# Minibinder swaps against the mosquito lectin mosGCTL-1

The binder covers a patch of the C-type lectin mosGCTL-1 where a loop runs beside a helix. Aromatic and aliphatic side chains fill the middle of this surface, with charged and polar groups around the edge. Every structure and binding outcome here comes from computation, and none from measurement.

Target sequence: MLTKGITLILLLVLVHSSHGDSTPNRKFYIPSIRANWFKANEFCNSLKMRLVAIRSQEDNDAVARYVRTTSKFTDNCSFWIGASDLADEGTFVWVATGEEVTYTNWRENEPNNEGGNEDCIQLAYIPALNYHWSWNDNTCAGQSLYFICESVECDCVQPF

Starting binder: SSELEDAIELAQFDAKIVAVLRERLRRAREAGDEANARENASNIEEEEAALEASIREVIRVIREEARRRGLGQ

Here is the predicted structure of the unmutated complex.
């Protein structure tokens, strides 16, 4: 049986352990703004964040869990994420790092680029259209969507 | 991180975004860019509502913690 004093000590240890030995936690944020992809990227950067990069199924699941906690989650929702093929058509990169996109989670038969337009990536949950936290390409300038920012991890230790 | 720390962080993000949108609105008006000004003004309205909600959540969490500690309020 834990006493109140033991319970408080355990809570303090967990807080200190979070500071001392936890893995870095990614922080996500969806501002209440709809924007095209270019403005979405600018808004994230103004917070010293970036449009989210999804490099694994684990990342995709983490972003999905976060979105489910927000008021922007519905059964018809989509969000800009941080990849585009603007520099080289057909080659998506995570714009904040320049890394080529290798992990993908396209909806079945996507991307089906019949037009060859330069595109940006949205993460979608629209079960009626068979989107289950899967990706779609869309025109970067033509659609105003919510978007997902993520923290930049090394700000607290970078020297000037 | 605690529930209170998370609520404060959300309110801080909302406040920063409101400040960015107000500066973009000011610049758009100085440039005579009416389409951009309308867009920023609409986004300000929505984000200001989000900021108010996130501040209310911080207050709610503070009051709940005080209740748990027997401080009342």
């Amino acid at each position: 049986m834990l006493t109140k004093g033991i319970t408080l000590i355990l809570l303090l240890v967990l807080v200190h352990s979070s500071h001392g030995d936890s893995t870095p936690n990614r922080k996500f944020y969806i501002p209440s703004i709809r924007a095209n992809w270019f403005k979405a990227n600018e808004f994230c950067n103004s917070l010293k964040m970036r449009l989210v990069a999804i490099r694994s199924q684990e990342d995709n699941d983490a972003v999905a869990r976060y979105v489910r906690t927000t008021s922007k989650f519905t059964d018809n929702c989509s969000f800009w994420i941080g990849a585009s093929d603007l520099a080289d058509e057909g080659t998506f990169v995570w714009v904040a790092t320049g890394e080529e996109v290798t992990y993908t989670n396209w909806r079945e038969n996507e991307p089906n680029n019949e037009g060859g337009n330069e595109d940006c990536i949205q993460l979608a949950y629209i079960p009626a259209l068979n989107y289950h936290w899967s990706w779609n390409d869309n025109t970067c300038a033509g659609q105003s969507l919510y978007f997902i920012c993520e923290s930049v991890e090394c700000d607290c230790v970078q020297p000037f | 991180s605690s529930e209170l720390e998370d609520a404060i962080e959300l309110a801080q993000f909302d406040a920063k975004i409101v400040a960015v949108l107000r500066e973009r609105l000011r610049r758009a008006r100085e440039a005579g860019d009416e389409a951009n000004a309308r867009e920023n003004a609409s986004n300000i309205e929505e984000e200001e509502a989000a900021l108010e909600a996130s501040i209310r959540e911080v207050i709610r969490v503070i009051r709940e913690e005080a209740r748990r500690r027997g401080l009342g309020q």

Binder helix 1 lies across target K27, Y29, F43 and L47, while helix 2 meets target S32, I33 and Y146. Residues belong to the binder unless marked as the target's. Each mutant is made from and compared with the reference, the best design so far, beginning with the starting binder.

## V20->H + E46->H

Predicted affinity falls sharply with V20->H + E46->H. In the reference, V20 rests on target F43 and S46, and E46 touches target S32 and hydrogen-bonds to target Y146. The mutant cannot be placed reliably, so either histidine could be responsible.

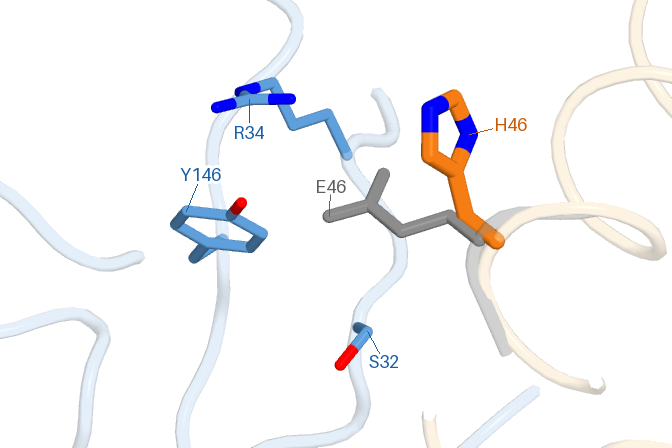
E46->H is overlaid on the reference pose near target S32, R34 and Y146, with the old side chain gray, the new one orange and target residues blue. Only one of the repeated predictions is pictured each time, with dashes for its possible hydrogen bonds; some don't hold up in repeat predictions, and the text doesn't count them.

## D6->G + R24->M

D6->G + R24->M sends computed binding far down. Neither replacement can keep the old salt bridges, from D6 to target K27 and from R24 to target E42, and glycine may also loosen helix 1. No dependable pose emerges to separate these effects.

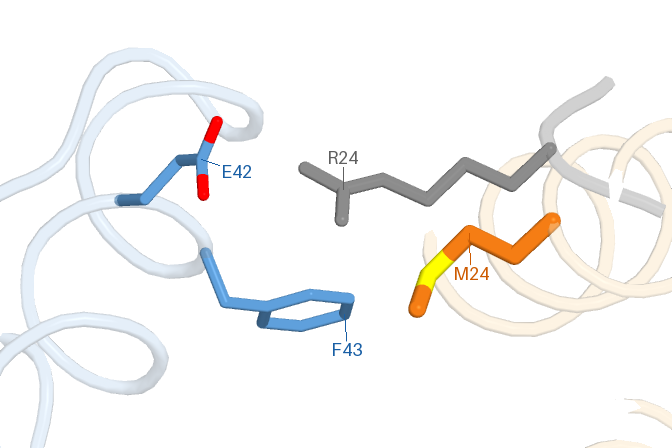
R24->M is shown with target E42 and F43.

## E9->K + V20->L

With E9->K + V20->L, predicted affinity falls steeply. E9 pairs with target K27, which a lysine might repel, while leucine may crowd the spot where V20 meets target F43. Both ideas are tentative, since the mutant's placement is uncertain.

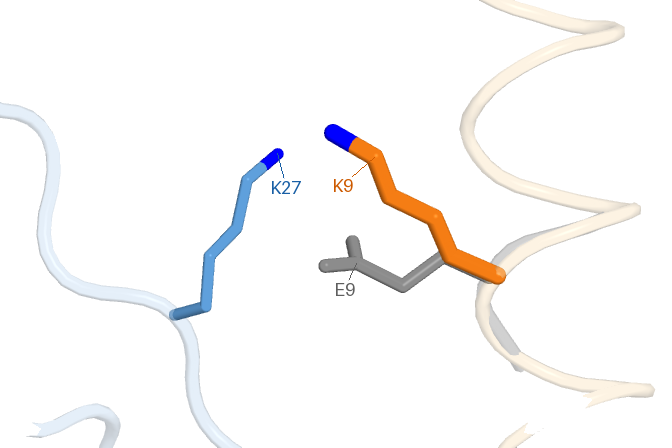
E9->K is overlaid on the reference pose beside target K27.

## N43->A

Computed binding goes down with N43->A alone. N43, on helix 2, lies against target I33. Alanine may be too short or too nonpolar for this stretch of loop, though there is no trustworthy pose to check.

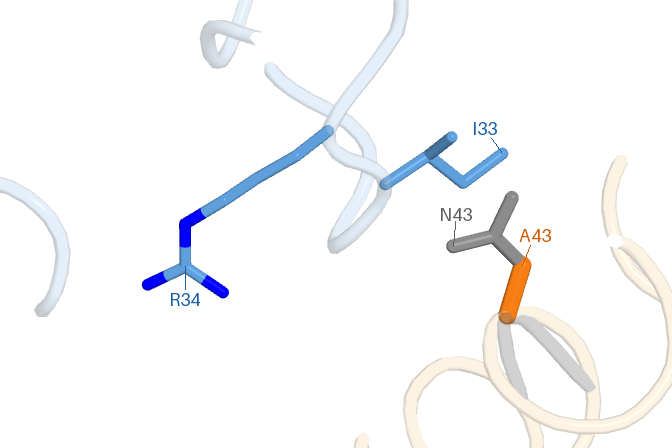
N43->A appears on the reference pose with target I33 and R34.

## G72->E

G72->E leaves predicted affinity about the same. Neither residue makes lasting contact with the target from this loop near the binder's C terminus, which probably explains the indifference. The swap is not kept.

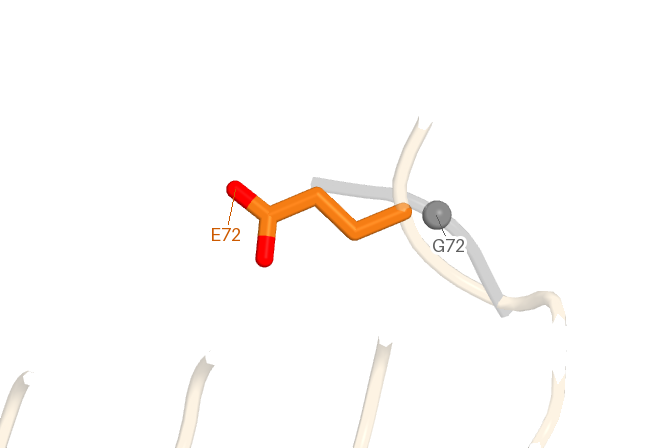
G72->E is shown with no target residue near enough to draw.

## E9->S + E46->V

Computed binding goes down a long way for E9->S + E46->V, and the pose is unresolved. Serine cannot form E9's salt bridge to target K27, nor valine E46's hydrogen bond to target Y146. Their separate costs are unknown.

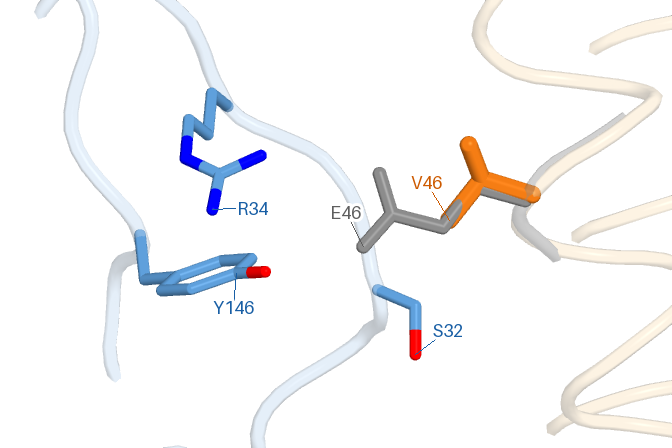
E46->V sits on the reference pose near target S32, R34 and Y146.

## D14->L + E39->R

Predicted affinity falls heavily after D14->L + E39->R. D14 hydrogen-bonds to target Y29, and E39 forms a salt bridge with target K39. The mutant has no settled pose, but a lost polar contact and a new charge repulsion are both plausible causes.

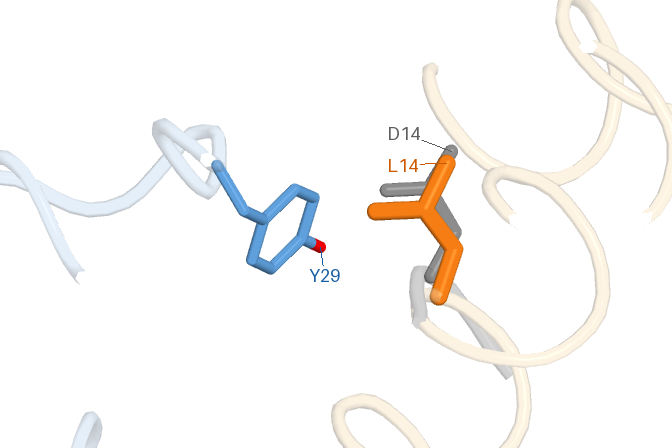
D14->L is drawn on the reference pose with target Y29.

## L21->F + E46->A

L21->F + E46->A brings a large fall in predicted affinity. L21 nestles against target I33 and F43, where a ring may fit poorly, and alanine lacks E46's hydrogen-bonding group. Like the earlier pairs that replace E46, this one yields no reliable complex, which implicates that position without isolating it.

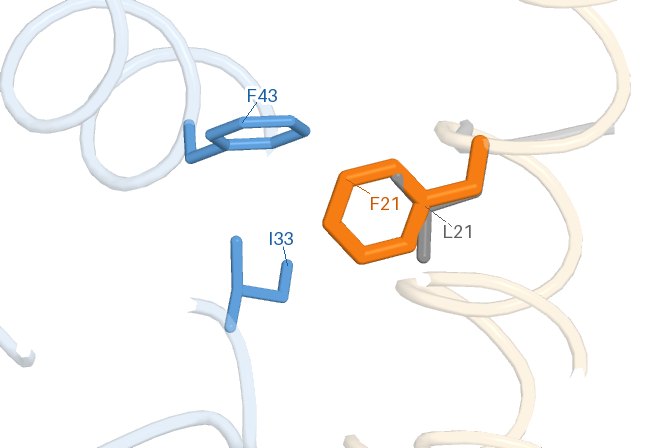
L21->F is overlaid on the reference pose beside target I33 and F43.

## K16->Q

With K16->Q, computed binding goes down. K16 leans on target L47, presumably through its long hydrocarbon stem, which glutamine may imitate poorly. The mutant's own contacts cannot be assigned.

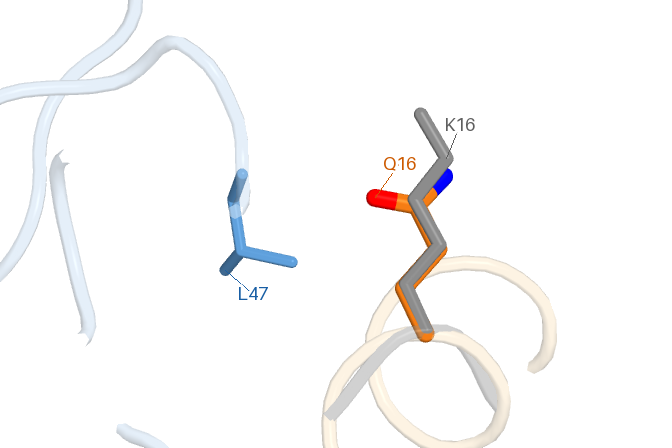
K16->Q appears on the reference pose next to target L47.

## E47->Y

E47->Y by itself makes predicted affinity fall sharply. E47 reaches from helix 2 to hydrogen-bond with target Y29 and the backbone of target S32. A bulky phenol probably cannot reproduce the carboxylate's geometry, and no convincing pose remains.

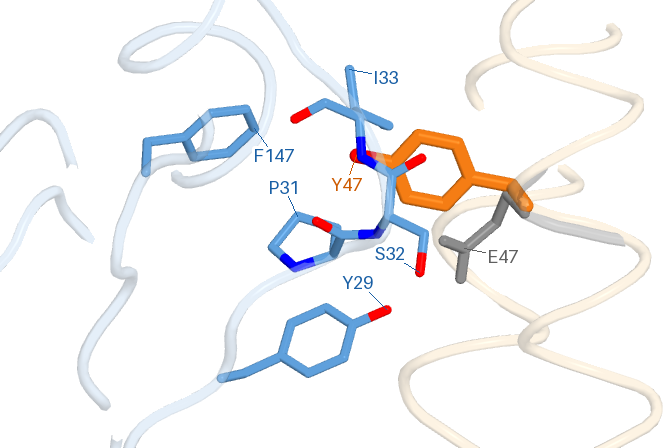
E47->Y is set on the reference pose among target Y29, P31, S32, I33 and F147.

## L10->Y

Predicted affinity rises with L10->Y. Tyrosine keeps leucine's contact with target Y29 and adds a hydrogen bond to the backbone of target F28. A ring tipped with a hydroxyl seems well suited to a loop offering both aromatic surface and accessible backbone. This mutant becomes the reference.

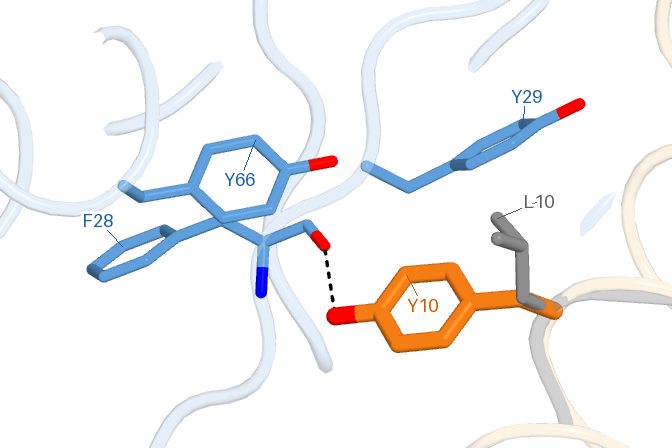
L10->Y is shown in the new pose with target F28, Y29 and Y66.

## Y10->L + E47->R

Computed binding goes far down with Y10->L + E47->R, leaving the pose in doubt. The reversal gives up the hydrogen bond to target F28. Arginine also puts a donor where E47 accepts hydrogen bonds from target Y29 and S32, which likely adds to the loss.

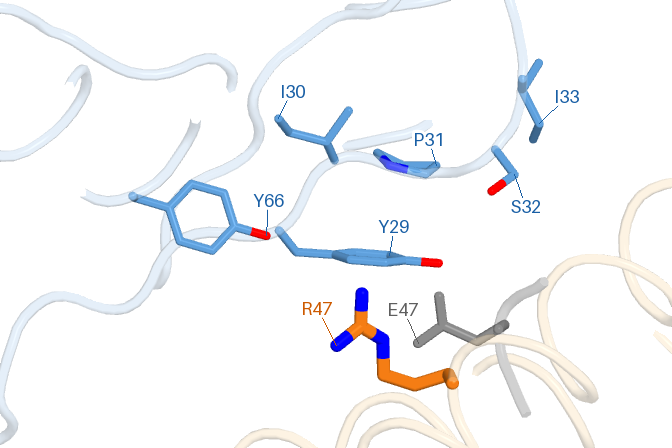
E47->R is shown among target Y29, I30, P31, S32, I33 and Y66.

## Y10->I + Q12->Y

For Y10->I + Q12->Y, predicted affinity falls greatly. Isoleucine lacks the ring and hydroxyl that Y10 presents to target Y29 and F28. Q12 has no consistent target partner, so position 10 is the likelier cause, though the mutant cannot be positioned well enough to tell.

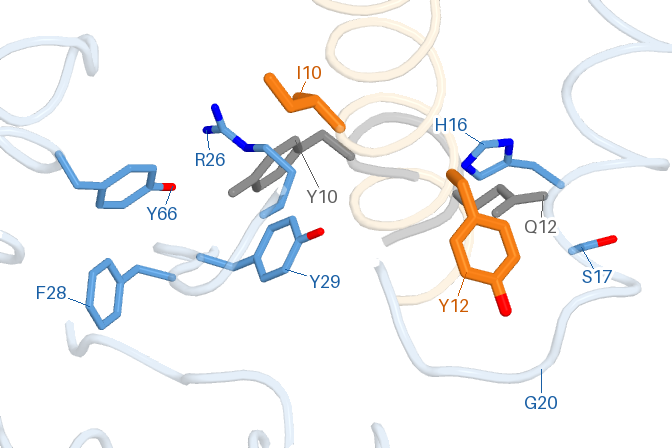
Y10->I + Q12->Y is shown with target H16, S17, G20, R26, F28, Y29 and Y66.

## N36->Q + E47->W

N36->Q + E47->W drives computed binding steeply down, with no clear pose. N36 only grazes target K39, whereas E47 holds target Y29 and S32. Given the result for E47->Y alone, losing the glutamate probably dominates.

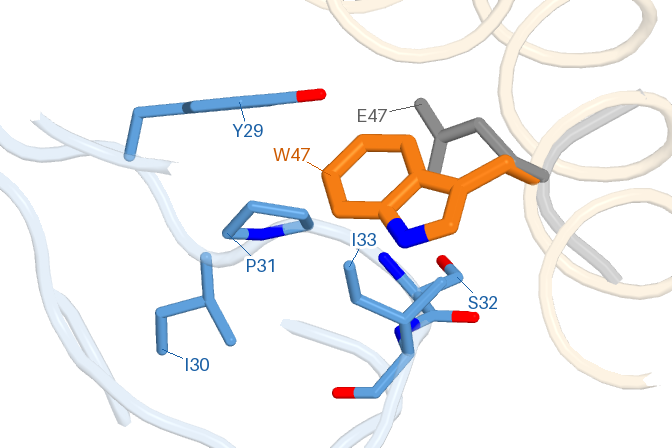
E47->W lies on the reference pose near target Y29, I30, P31, S32 and I33.

## Q12->R + N43->Q

Predicted affinity falls with Q12->R + N43->Q. Position 12 still has no regular partner, while the longer Q43 touches target S32 instead of target I33. The binder shifts, gaining a hydrogen bond from K16 to the backbone of target S46 and a salt bridge from E46 to target K72. However, E9 stops packing against target K27, L21 leaves target F43, and R24 loses its salt bridge to target E42. This mixed exchange does not clearly explain the decline.

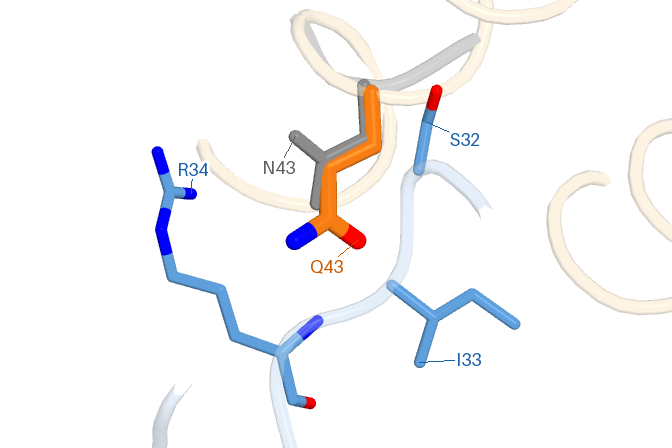
N43->Q is shown in the new pose with target S32, I33 and R34.

## E9->W + N43->D

Computed binding goes up with E9->W + N43->D. W9 gives up the salt bridge to target K27 but spreads over target K27, Y29 and M49. D43 trades contact with target I33 for a salt bridge to target R34.

The pose moves: D6 now packs against target K27, Y10 reaches target Y66, and F13 gains a backbone hydrogen bond to target Y29. L21 and R24 leave target F43, and R24 parts from target E42. Broader burial and the new charge pair may outweigh these losses, but neither swap is tested alone. Both carry forward.

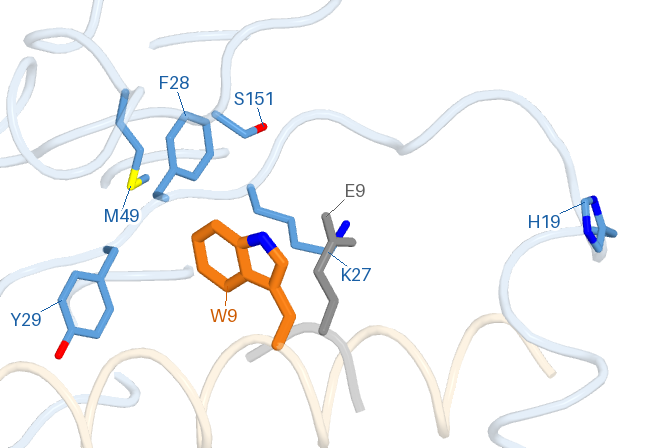
E9->W is shown with target H19, K27, F28, Y29, M49 and S151.

## F13->M + D43->N

F13->M + D43->N makes predicted affinity rise. M13 stays against target Y29 and L47, dropping phenylalanine's contact with target M49 and the backbone hydrogen bond to target Y29. The restored N43 rests on target S32 rather than pairing with target R34, and R24 returns to target F43. Flexible methionine may fit better beside W9, but the contacts do not settle why the pair helps. This mutant is the new reference.

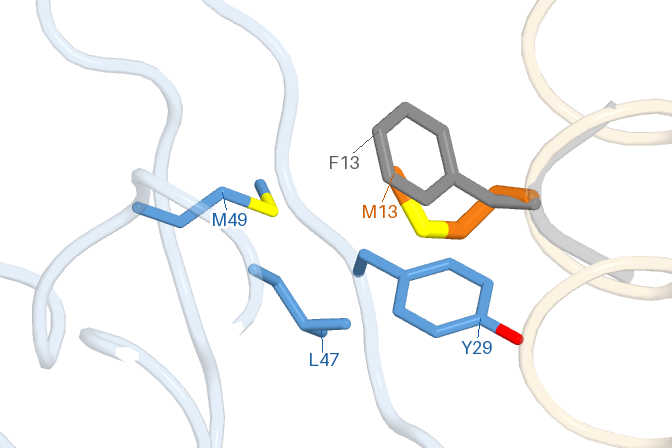
F13->M is shown with target Y29, L47 and M49.

## D6->K

Computed binding goes down with D6->K. D6 lies against target K27 and forms a salt bridge with it, whereas K6 finds no lasting partner. Replacing attraction with like charges is the likely cause, and D6 stays.

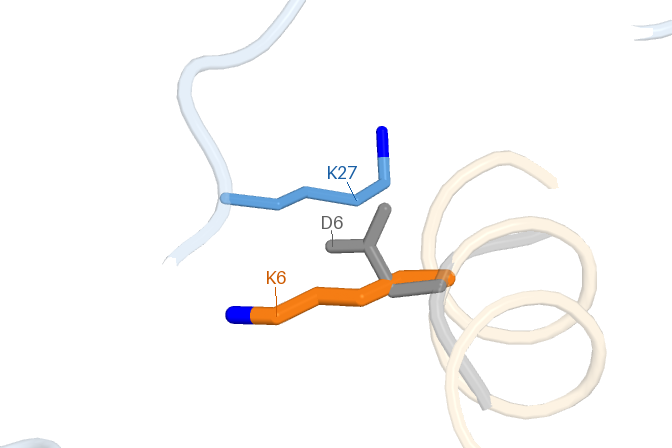
D6->K is shown in the new pose beside target K27.

## E9->W + L10->Y + F13->M

The best design overall carries these three helix 1 swaps, and its predicted affinity is far above the starting binder's. Its interface is modelled with confidence.

Final binder: SSELEDAIWYAQMDAKIVAVLRERLRRAREAGDEANARENASNIEEEEAALEASIREVIRVIREEARRRGLGQ

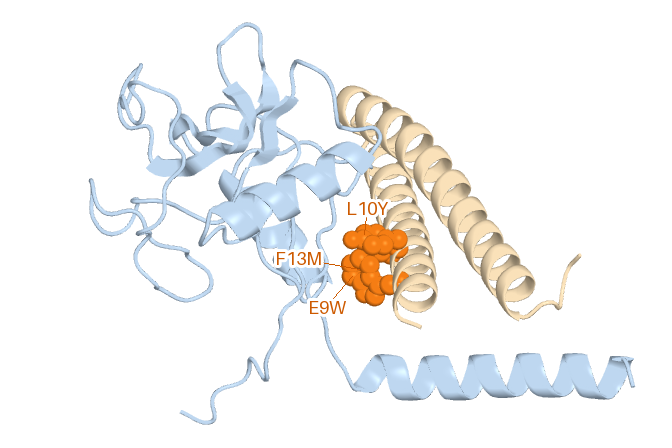
The whole complex shows the target in pale blue and the binder in pale orange, with the changed side chains W9, Y10 and M13 as orange spheres.

## What this target wants from a binder

The predictions favor surrounding target Y29. On helix 1, that means a large aromatic at 9, tyrosine at 10 to reach the target's backbone, and a hydrophobic side chain such as methionine at 13. Of these, only the tyrosine's benefit is isolated. D14 and E47 supply hydrogen bonds to target Y29, and E47 also holds target S32.

Further along, K16, I17, V20, L21 and R24 cover the nonpolar surface of target P31, I33, F43 and L47 with aliphatic side chains or long stems. At the edges, the models favor an acid at 6 facing target K27, asparagine at 43 beside target S32, and glutamate at 46 near target K72 and Y146.

The predictions argue against aromatic or positive residues at 47, lysine at 6, glutamine at 16, alanine at 43 and aliphatic replacements for Y10. Replacing D14, V20 or E46 also looks risky, although that evidence comes only from paired swaps.